# Engineering a nanobody against an MTTase N-terminal domain

The target is the MTTase N-terminal domain of tRNA-2-methylthio-N(6)-dimethylallyladenosine synthase from Christiangramia forsetii.

Target sequence: RKLFIESYGCAMNFSDSEIVASILSKEGFNTTQNLEEADLVLVNTCSIREKAEQTVRKRLEKYNAVKRINPGMKVGVLGCMAERLKDKFLEEEKIVDLVVGPDAYKDLPNLINEVEE

Starting nanobody, numbered sequentially: QVQLVESGGGLVQAGDSLRLACAASGITSDNYDMGWFRQAPGKEREYIARITVIDGRTYYADSVKGRYTISRDNAKNTAYLQMNSLKPEDTANYYCAAIVLKETPHFTIIKTYWGQGTQVTVSS

Folding the sequences together gives this model.
Amino acid sequence: RKLFIESYGCAMNFSDSEIVASILSKEGFNTTQNLEEADLVLVNTCSIREKAEQTVRKRLEKYNAVKRINPGMKVGVLGCMAERLKDKFLEEEKIVDLVVGPDAYKDLPNLINEVEE
Amino acid sequence: QVQLVESGGGLVQAGDSLRLACAASGITSDNYDMGWFRQAPGKEREYIARITVIDGRTYYADSVKGRYTISRDNAKNTAYLQMNSLKPEDTANYYCAAIVLKETPHFTIIKTYWGQGTQVTVSS
Repeated sequence: RKLFIESYGCAMNFSDSEIVASILSKEGFNTTQNLEEADLVLVNTCSIREKAEQTVRKRLEKYNAVKRINPGMKVGVLGCMAERLKDKFLEEEKIVDLVVGPDAYKDLPNLINEVEE
Repeated sequence: QVQLVESGGGLVQAGDSLRLACAASGITSDNYDMGWFRQAPGKEREYIARITVIDGRTYYADSVKGRYTISRDNAKNTAYLQMNSLKPEDTANYYCAAIVLKETPHFTIIKTYWGQGTQVTVSS
């Protein structure tokens, strides 16, 4: 399974993304730099800046376009911003399958399996 | 098995009103929203309105704000969309959605179920 992961907002998100990539690597995920190959897309973001929110929403539009070609692809939003933006994600054409705060990153393999079922 | 059945579509004239209904069955969670989307020929599916099951809050797309009202009858598991002052550009296939949330303080899983759609055609 292929993982595409990117981070926006603050420096702590980049460190958390390395932790997430390590957890998922142990569960058989390999990272890819090509979004069109991804089985799982994760975007890690911080909720403290309006510009970071706009950037994430533009990335979600891109993921939506890829998901129309690859409908098995799952999309997750990580980080503290994720819960604050949930209502806005629900207004879009439901491309977000999973929203995960930092305390649940250890559970990601199980959460992803549940989403894929 | 989740089933969503839309009804109330049809052909109307500009300025008319129309009321859509969506009956839901088979949803085992008590934490879900119901919503309406539409798709005009050659266009992407567009969000219209959403109502939460828990506290009944409503949300509307700017394109329909002030003209459409979403409501819900929890006893019947049915959502309604009242559409007023209809315009030819409102012509589309209207889809009901059930947005089932599995929420904890640490994560949310989002699963969306779709109805088959009901056609609304507004003539000038």

All structures and effects on binding here are a computational model's estimates, plausible but unmeasured.

## CDR3 along the target's strand

Round 1 replaces I with M at position 109, in the binder's CDR3. The variant is predicted to bind about as strongly as its parent, the best design so far. I109 rests against the target's helical residues E114 and V115. The flexible methionine keeps both contacts and also reaches target L98 and L111, while binder W114 picks up target K94. The extra contacts bring no evident advantage, and I109 stays.

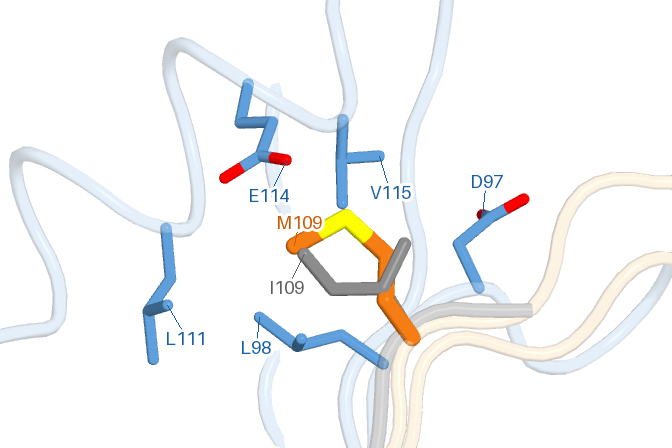
I to M at position 109, with the old side chain gray, the new one orange, and target residues including L98, L111, E114 and V115 blue. Only one of the repeated predictions is pictured each time, with dashes for its possible hydrogen bonds; the description keeps to bonds found in a majority of the models.

Round 2 combines H to G at position 106 with T to A at position 108. The predicted effect is weaker binding. In the parent, these residues form backbone hydrogen bonds with target G101 and V99, respectively, and T108 also lies against target K86. The variant cannot be placed reliably on the target. Glycine adds flexibility and alanine favors strands less than threonine does, so either might loosen the backbone pairing. Neither is kept.

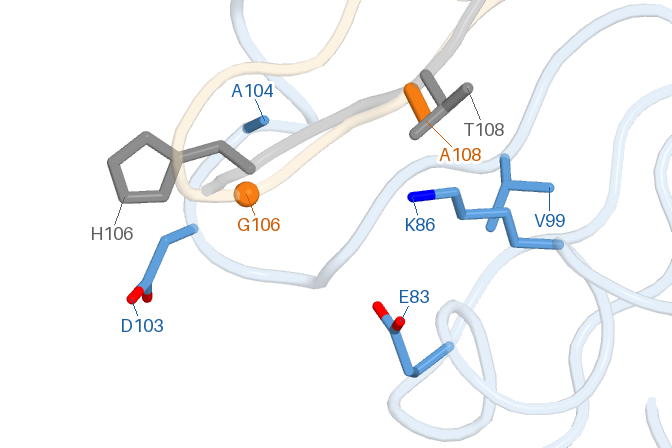
H to G at position 106 and T to A at position 108, with target E83, K86, V99, D103 and A104.

Round 3 tries F to M at position 107. Predicted binding drops sharply. The parent's ring sits against the hydrophobic target residues V100 and L111, whereas the variant has no well-defined binding mode. Methionine is also nonpolar, which suggests that this patch needs the shape of a broad, rigid ring as well.

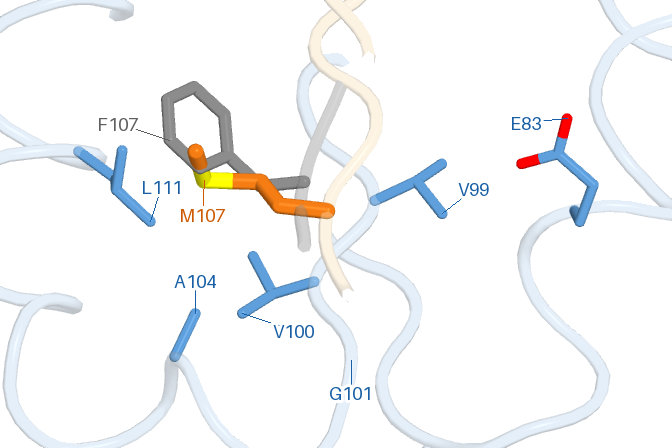
F to M at position 107, near target V100, A104 and L111.

Round 4 pairs F to Y at position 107 with T to Q at position 108. The expected outcome for target engagement is a large loss, and the variant's placement is uncertain. Tyrosine brings a hydroxyl toward target V100 and L111, while glutamine puts a longer, more flexible side chain where threonine meets target K86. This pair cannot show which matters more.

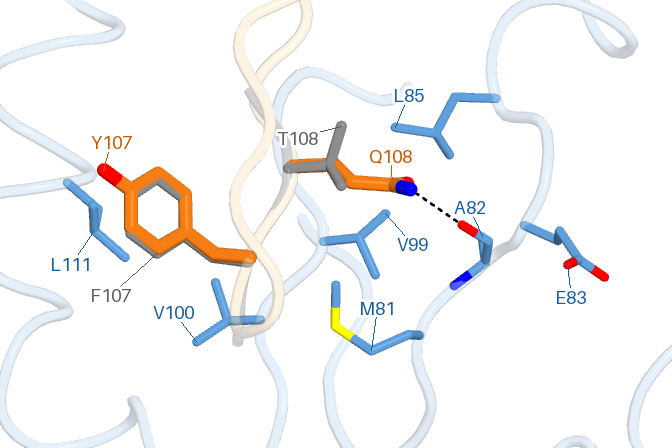
F to Y at position 107 and T to Q at position 108, with target E83, V99, V100 and L111.

Round 5 makes a single replacement, T to E at position 108. This variant is predicted to bind far less tightly than the parent. No dependable arrangement succeeds the threonine's contacts with target K86 and V99. Glutamate might seem a natural partner for that lysine, but target E83 is also close. Charge repulsion, or the loss of a compact, strand-favoring residue, may be responsible.

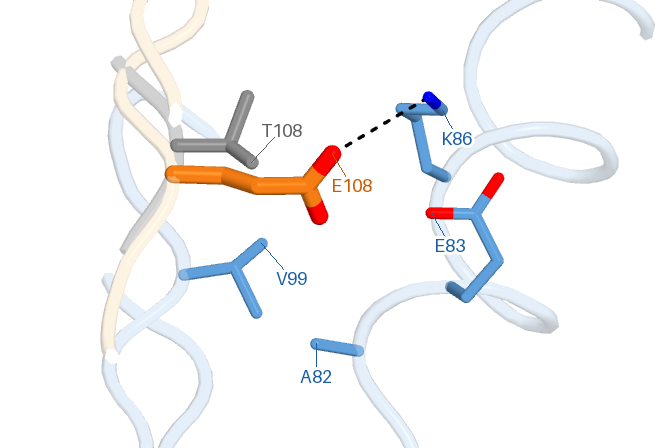
T to E at position 108, beside target A82, E83, K86 and V99.

## Facing target K86 and L90

Round 6 changes R to N at position 50, in CDR2. Modelled engagement with the target fades a great deal. R50 leans on target L90, and without it the model finds no convincing complex. Arginine's long hydrocarbon stem can serve as a packing surface, and asparagine is presumably too short and polar to substitute.

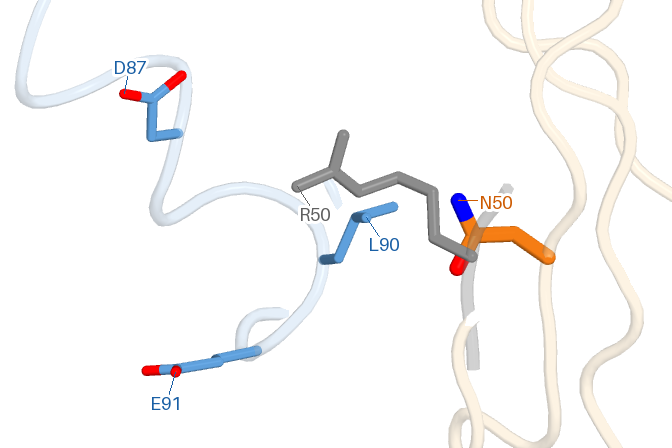
R to N at position 50, with target D87, L90 and E91.

Round 7 introduces L to P at position 101 and E to D at position 103. The variant is expected to bind much less strongly. In the parent, L101 only grazes target L90, while E103 forms a salt bridge with target K86. The variant's contacts are unresolved. The shorter aspartate may fail to reach the lysine, or proline may distort CDR3.

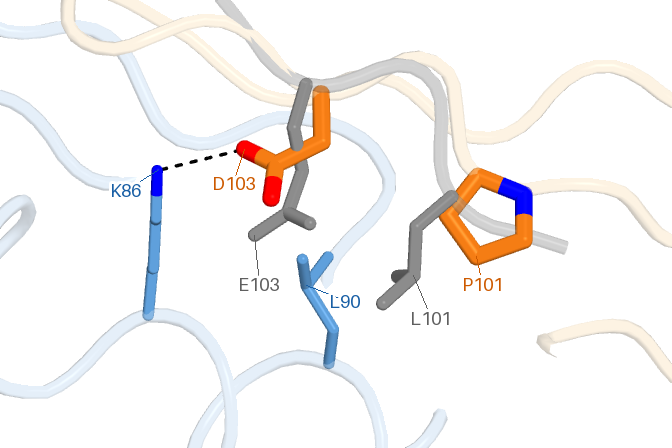
L to P at position 101 and E to D at position 103, with target K86 and L90.

## The end of the target's strand

Round 8 joins F to Y at position 107 with T to E at position 108. The expected effect is much weaker binding. The parent's contacts with target K86, V99, V100 and L111 give way to an uncertain fit. Glutamate alone causes a large loss in round 5, so this result says little about tyrosine.

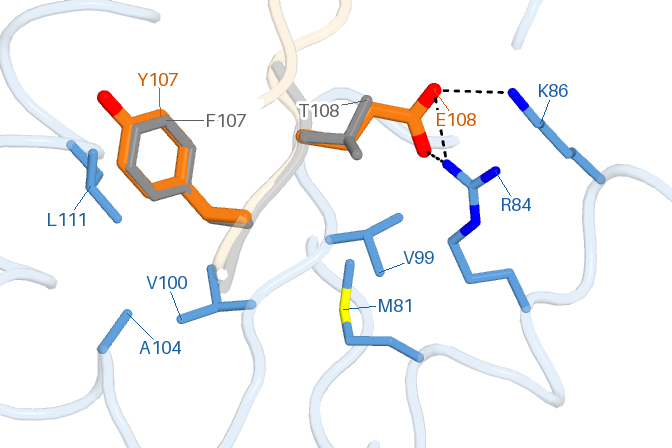
F to Y at position 107 and T to E at position 108, among target K86, V99, V100 and L111.

Round 9 tries H to V at position 106. Computed binding stays roughly level. Valine preserves the backbone hydrogen bond to target G101 and adds a contact with target A104. A bond between backbones needs no particular side chain, which may explain the tolerance. The starting design remains the parent.

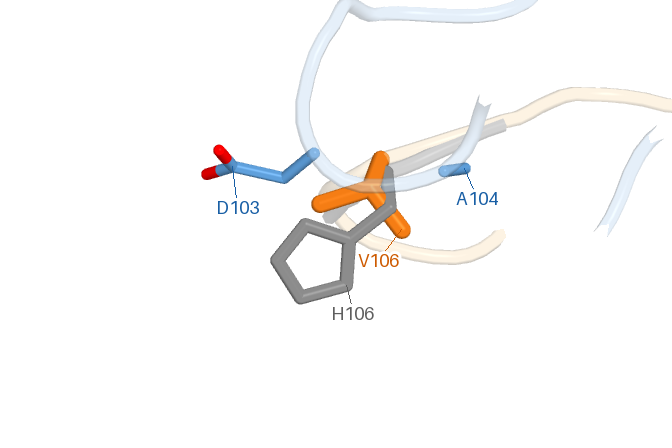
H to V at position 106, next to target D103 and A104.

## CDR2 outside the contact surface

Round 10 changes I to R at position 54. The predicted outcome for engagement is an improvement. Neither residue touches the target consistently, so the contacts do not explain the gain. R54 is carried forward in the new parent.

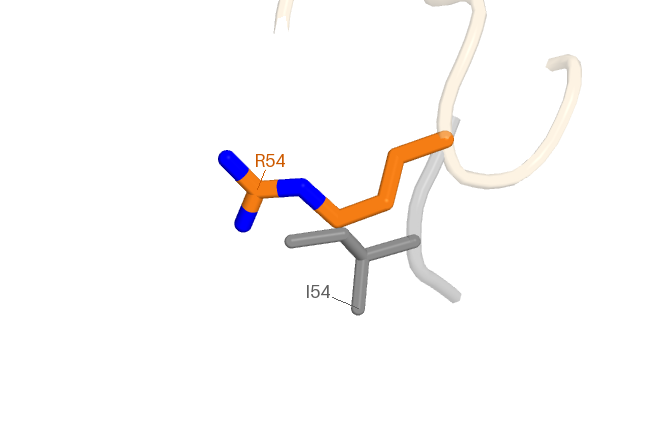
I to R at position 54, with no target residue near enough to draw.

## CDR3 against the target's C-terminal helix

Round 11 tries F to N at position 107. The variant is expected to bind far less tightly than the new parent, and its position on the target is unsettled. A small polar amide presumably cannot cover target V100 and L111 as the phenyl ring does.

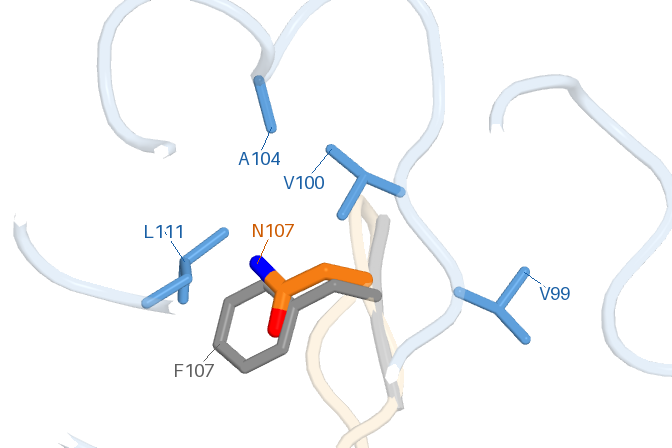
F to N at position 107, with target V99, V100, A104 and L111.

Round 12 changes K to Y at position 111. Predicted engagement fades severely. Binder K111 donates a hydrogen bond to the backbone of target E114 and lies along target V115, but the variant yields no trustworthy complex. A slender, positive side chain may suit the exposed carbonyls at a helix end better than a bulky ring does.

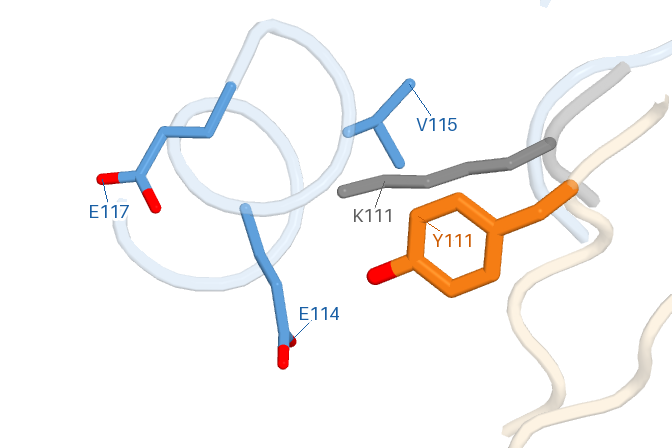
K to Y at position 111, near target E114, V115 and E117.

Round 13 tries I to R at position 109. The variant is predicted to bind far less strongly. Isoleucine's packing against target E114 and V115 has no reliably modelled counterpart. Since methionine is tolerated here, the site appears to want a nonpolar residue, despite the acidic groups nearby. The parent is unchanged.

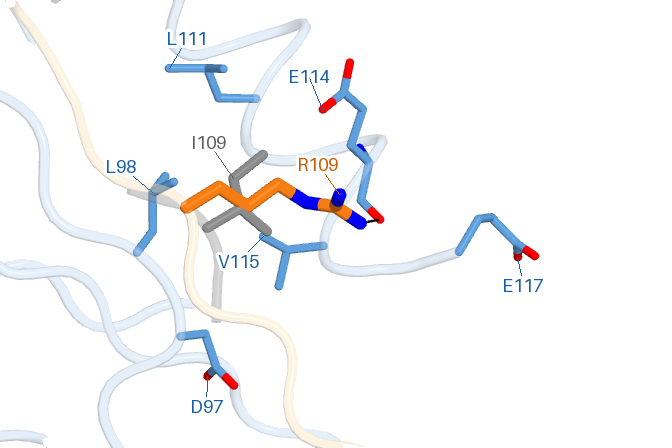
I to R at position 109, among target D97, L98, L111, E114 and V115.

## Around target L90 and E93

Round 14 combines I to R at position 99 with T to R at position 104. The predicted effect is much stronger binding. Where I99 only brushes target L90, R99 packs against it and hydrogen-bonds to its backbone. Binder R50 also gains a salt bridge with target E93. Position 104 makes no lasting contact before or after. The contacts thus point toward R99, but no variant separates the two replacements. Both join R54 in the parent.

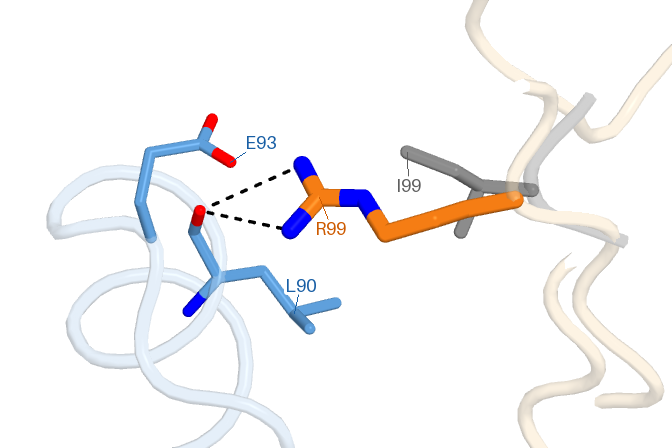
I to R at position 99, with target L90 and E93.

## CDR3 contacts with the flanking helices

Round 15 pairs F to Y at position 107 with K to R at position 111. Predicted binding drops. Y107 still meets target V100 and L111, so tyrosine can fit in this background. R111 keeps the hydrogen bond to the backbone of target E114 and adds one to that of E117, but loses the packing on V115. That loss or the cost of burying a hydroxyl could explain the decline. Neither replacement is kept.

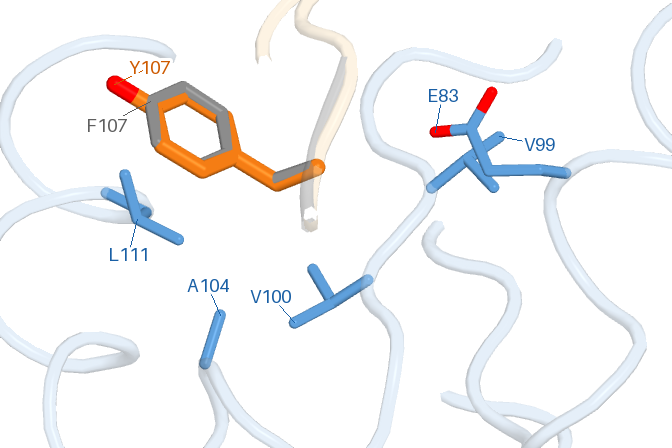
F to Y at position 107, with target E83, V100, A104 and L111.

Round 16 introduces R to F at position 99 and K to P at position 111. Engagement is expected to weaken greatly. The binder adopts a different orientation, and neither new residue holds a steady contact, whereas the parent's residues reach target L90, E114 and V115. Neither new side chain can donate a hydrogen bond, and proline also constrains the backbone, so both may contribute. The parent stands.

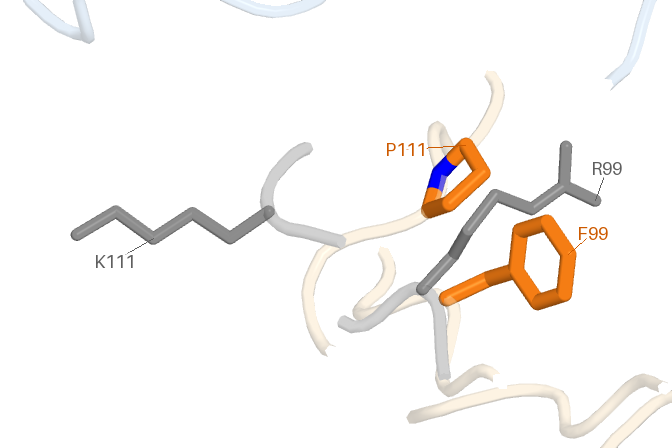
R to F at position 99 and K to P at position 111, with the old binder overlaid on the new pose and no target residue near enough to draw.

## The interface as a whole

The best design comes from round 14 and carries I to R at position 54, I to R at position 99 and T to R at position 104. It is predicted to bind far better than the starting nanobody, through a confidently modelled interface.

Final sequence: QVQLVESGGGLVQAGDSLRLACAASGITSDNYDMGWFRQAPGKEREYIARITVRDGRTYYADSVKGRYTISRDNAKNTAYLQMNSLKPEDTANYYCAARVLKERPHFTIIKTYWGQGTQVTVSS

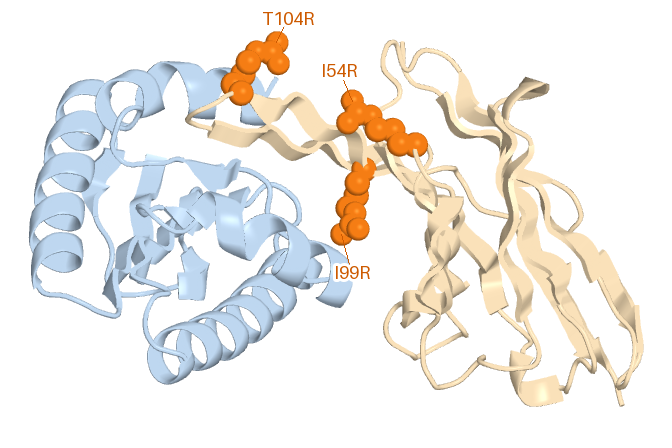
The final complex, with the target pale blue, the binder pale orange and the side chains that differ from the start as orange spheres.

The predictions favor a CDR3 that runs along the target's strand, with binder positions 106, 108 and 110 pairing backbone to backbone with target G101, V99 and D97. Position 106 accepts histidine or valine, while 108 does best with threonine, which in the final model also hydrogen-bonds to target E83. Nonpolar packing calls for phenylalanine at 107, against target V100 and L111, and isoleucine or methionine at 109. Binder I110 adds packing on target V96 and D97.

Around this core, the favored design uses long, charged side chains. Binder R99 and K111 reach the backbone of target L90 and E114, while binder E44, R50, K102 and E103 form salt bridges with target R68, E93, E114 and K86, respectively. Binder R54 and R104 are retained without a clear contact role.

The predictions argue against methionine or asparagine at binder position 107, glutamate at 108, arginine at 109, asparagine at 50 and tyrosine at 111. Glycine and proline replacements in CDR3 also merit caution, although they appear only alongside other changes.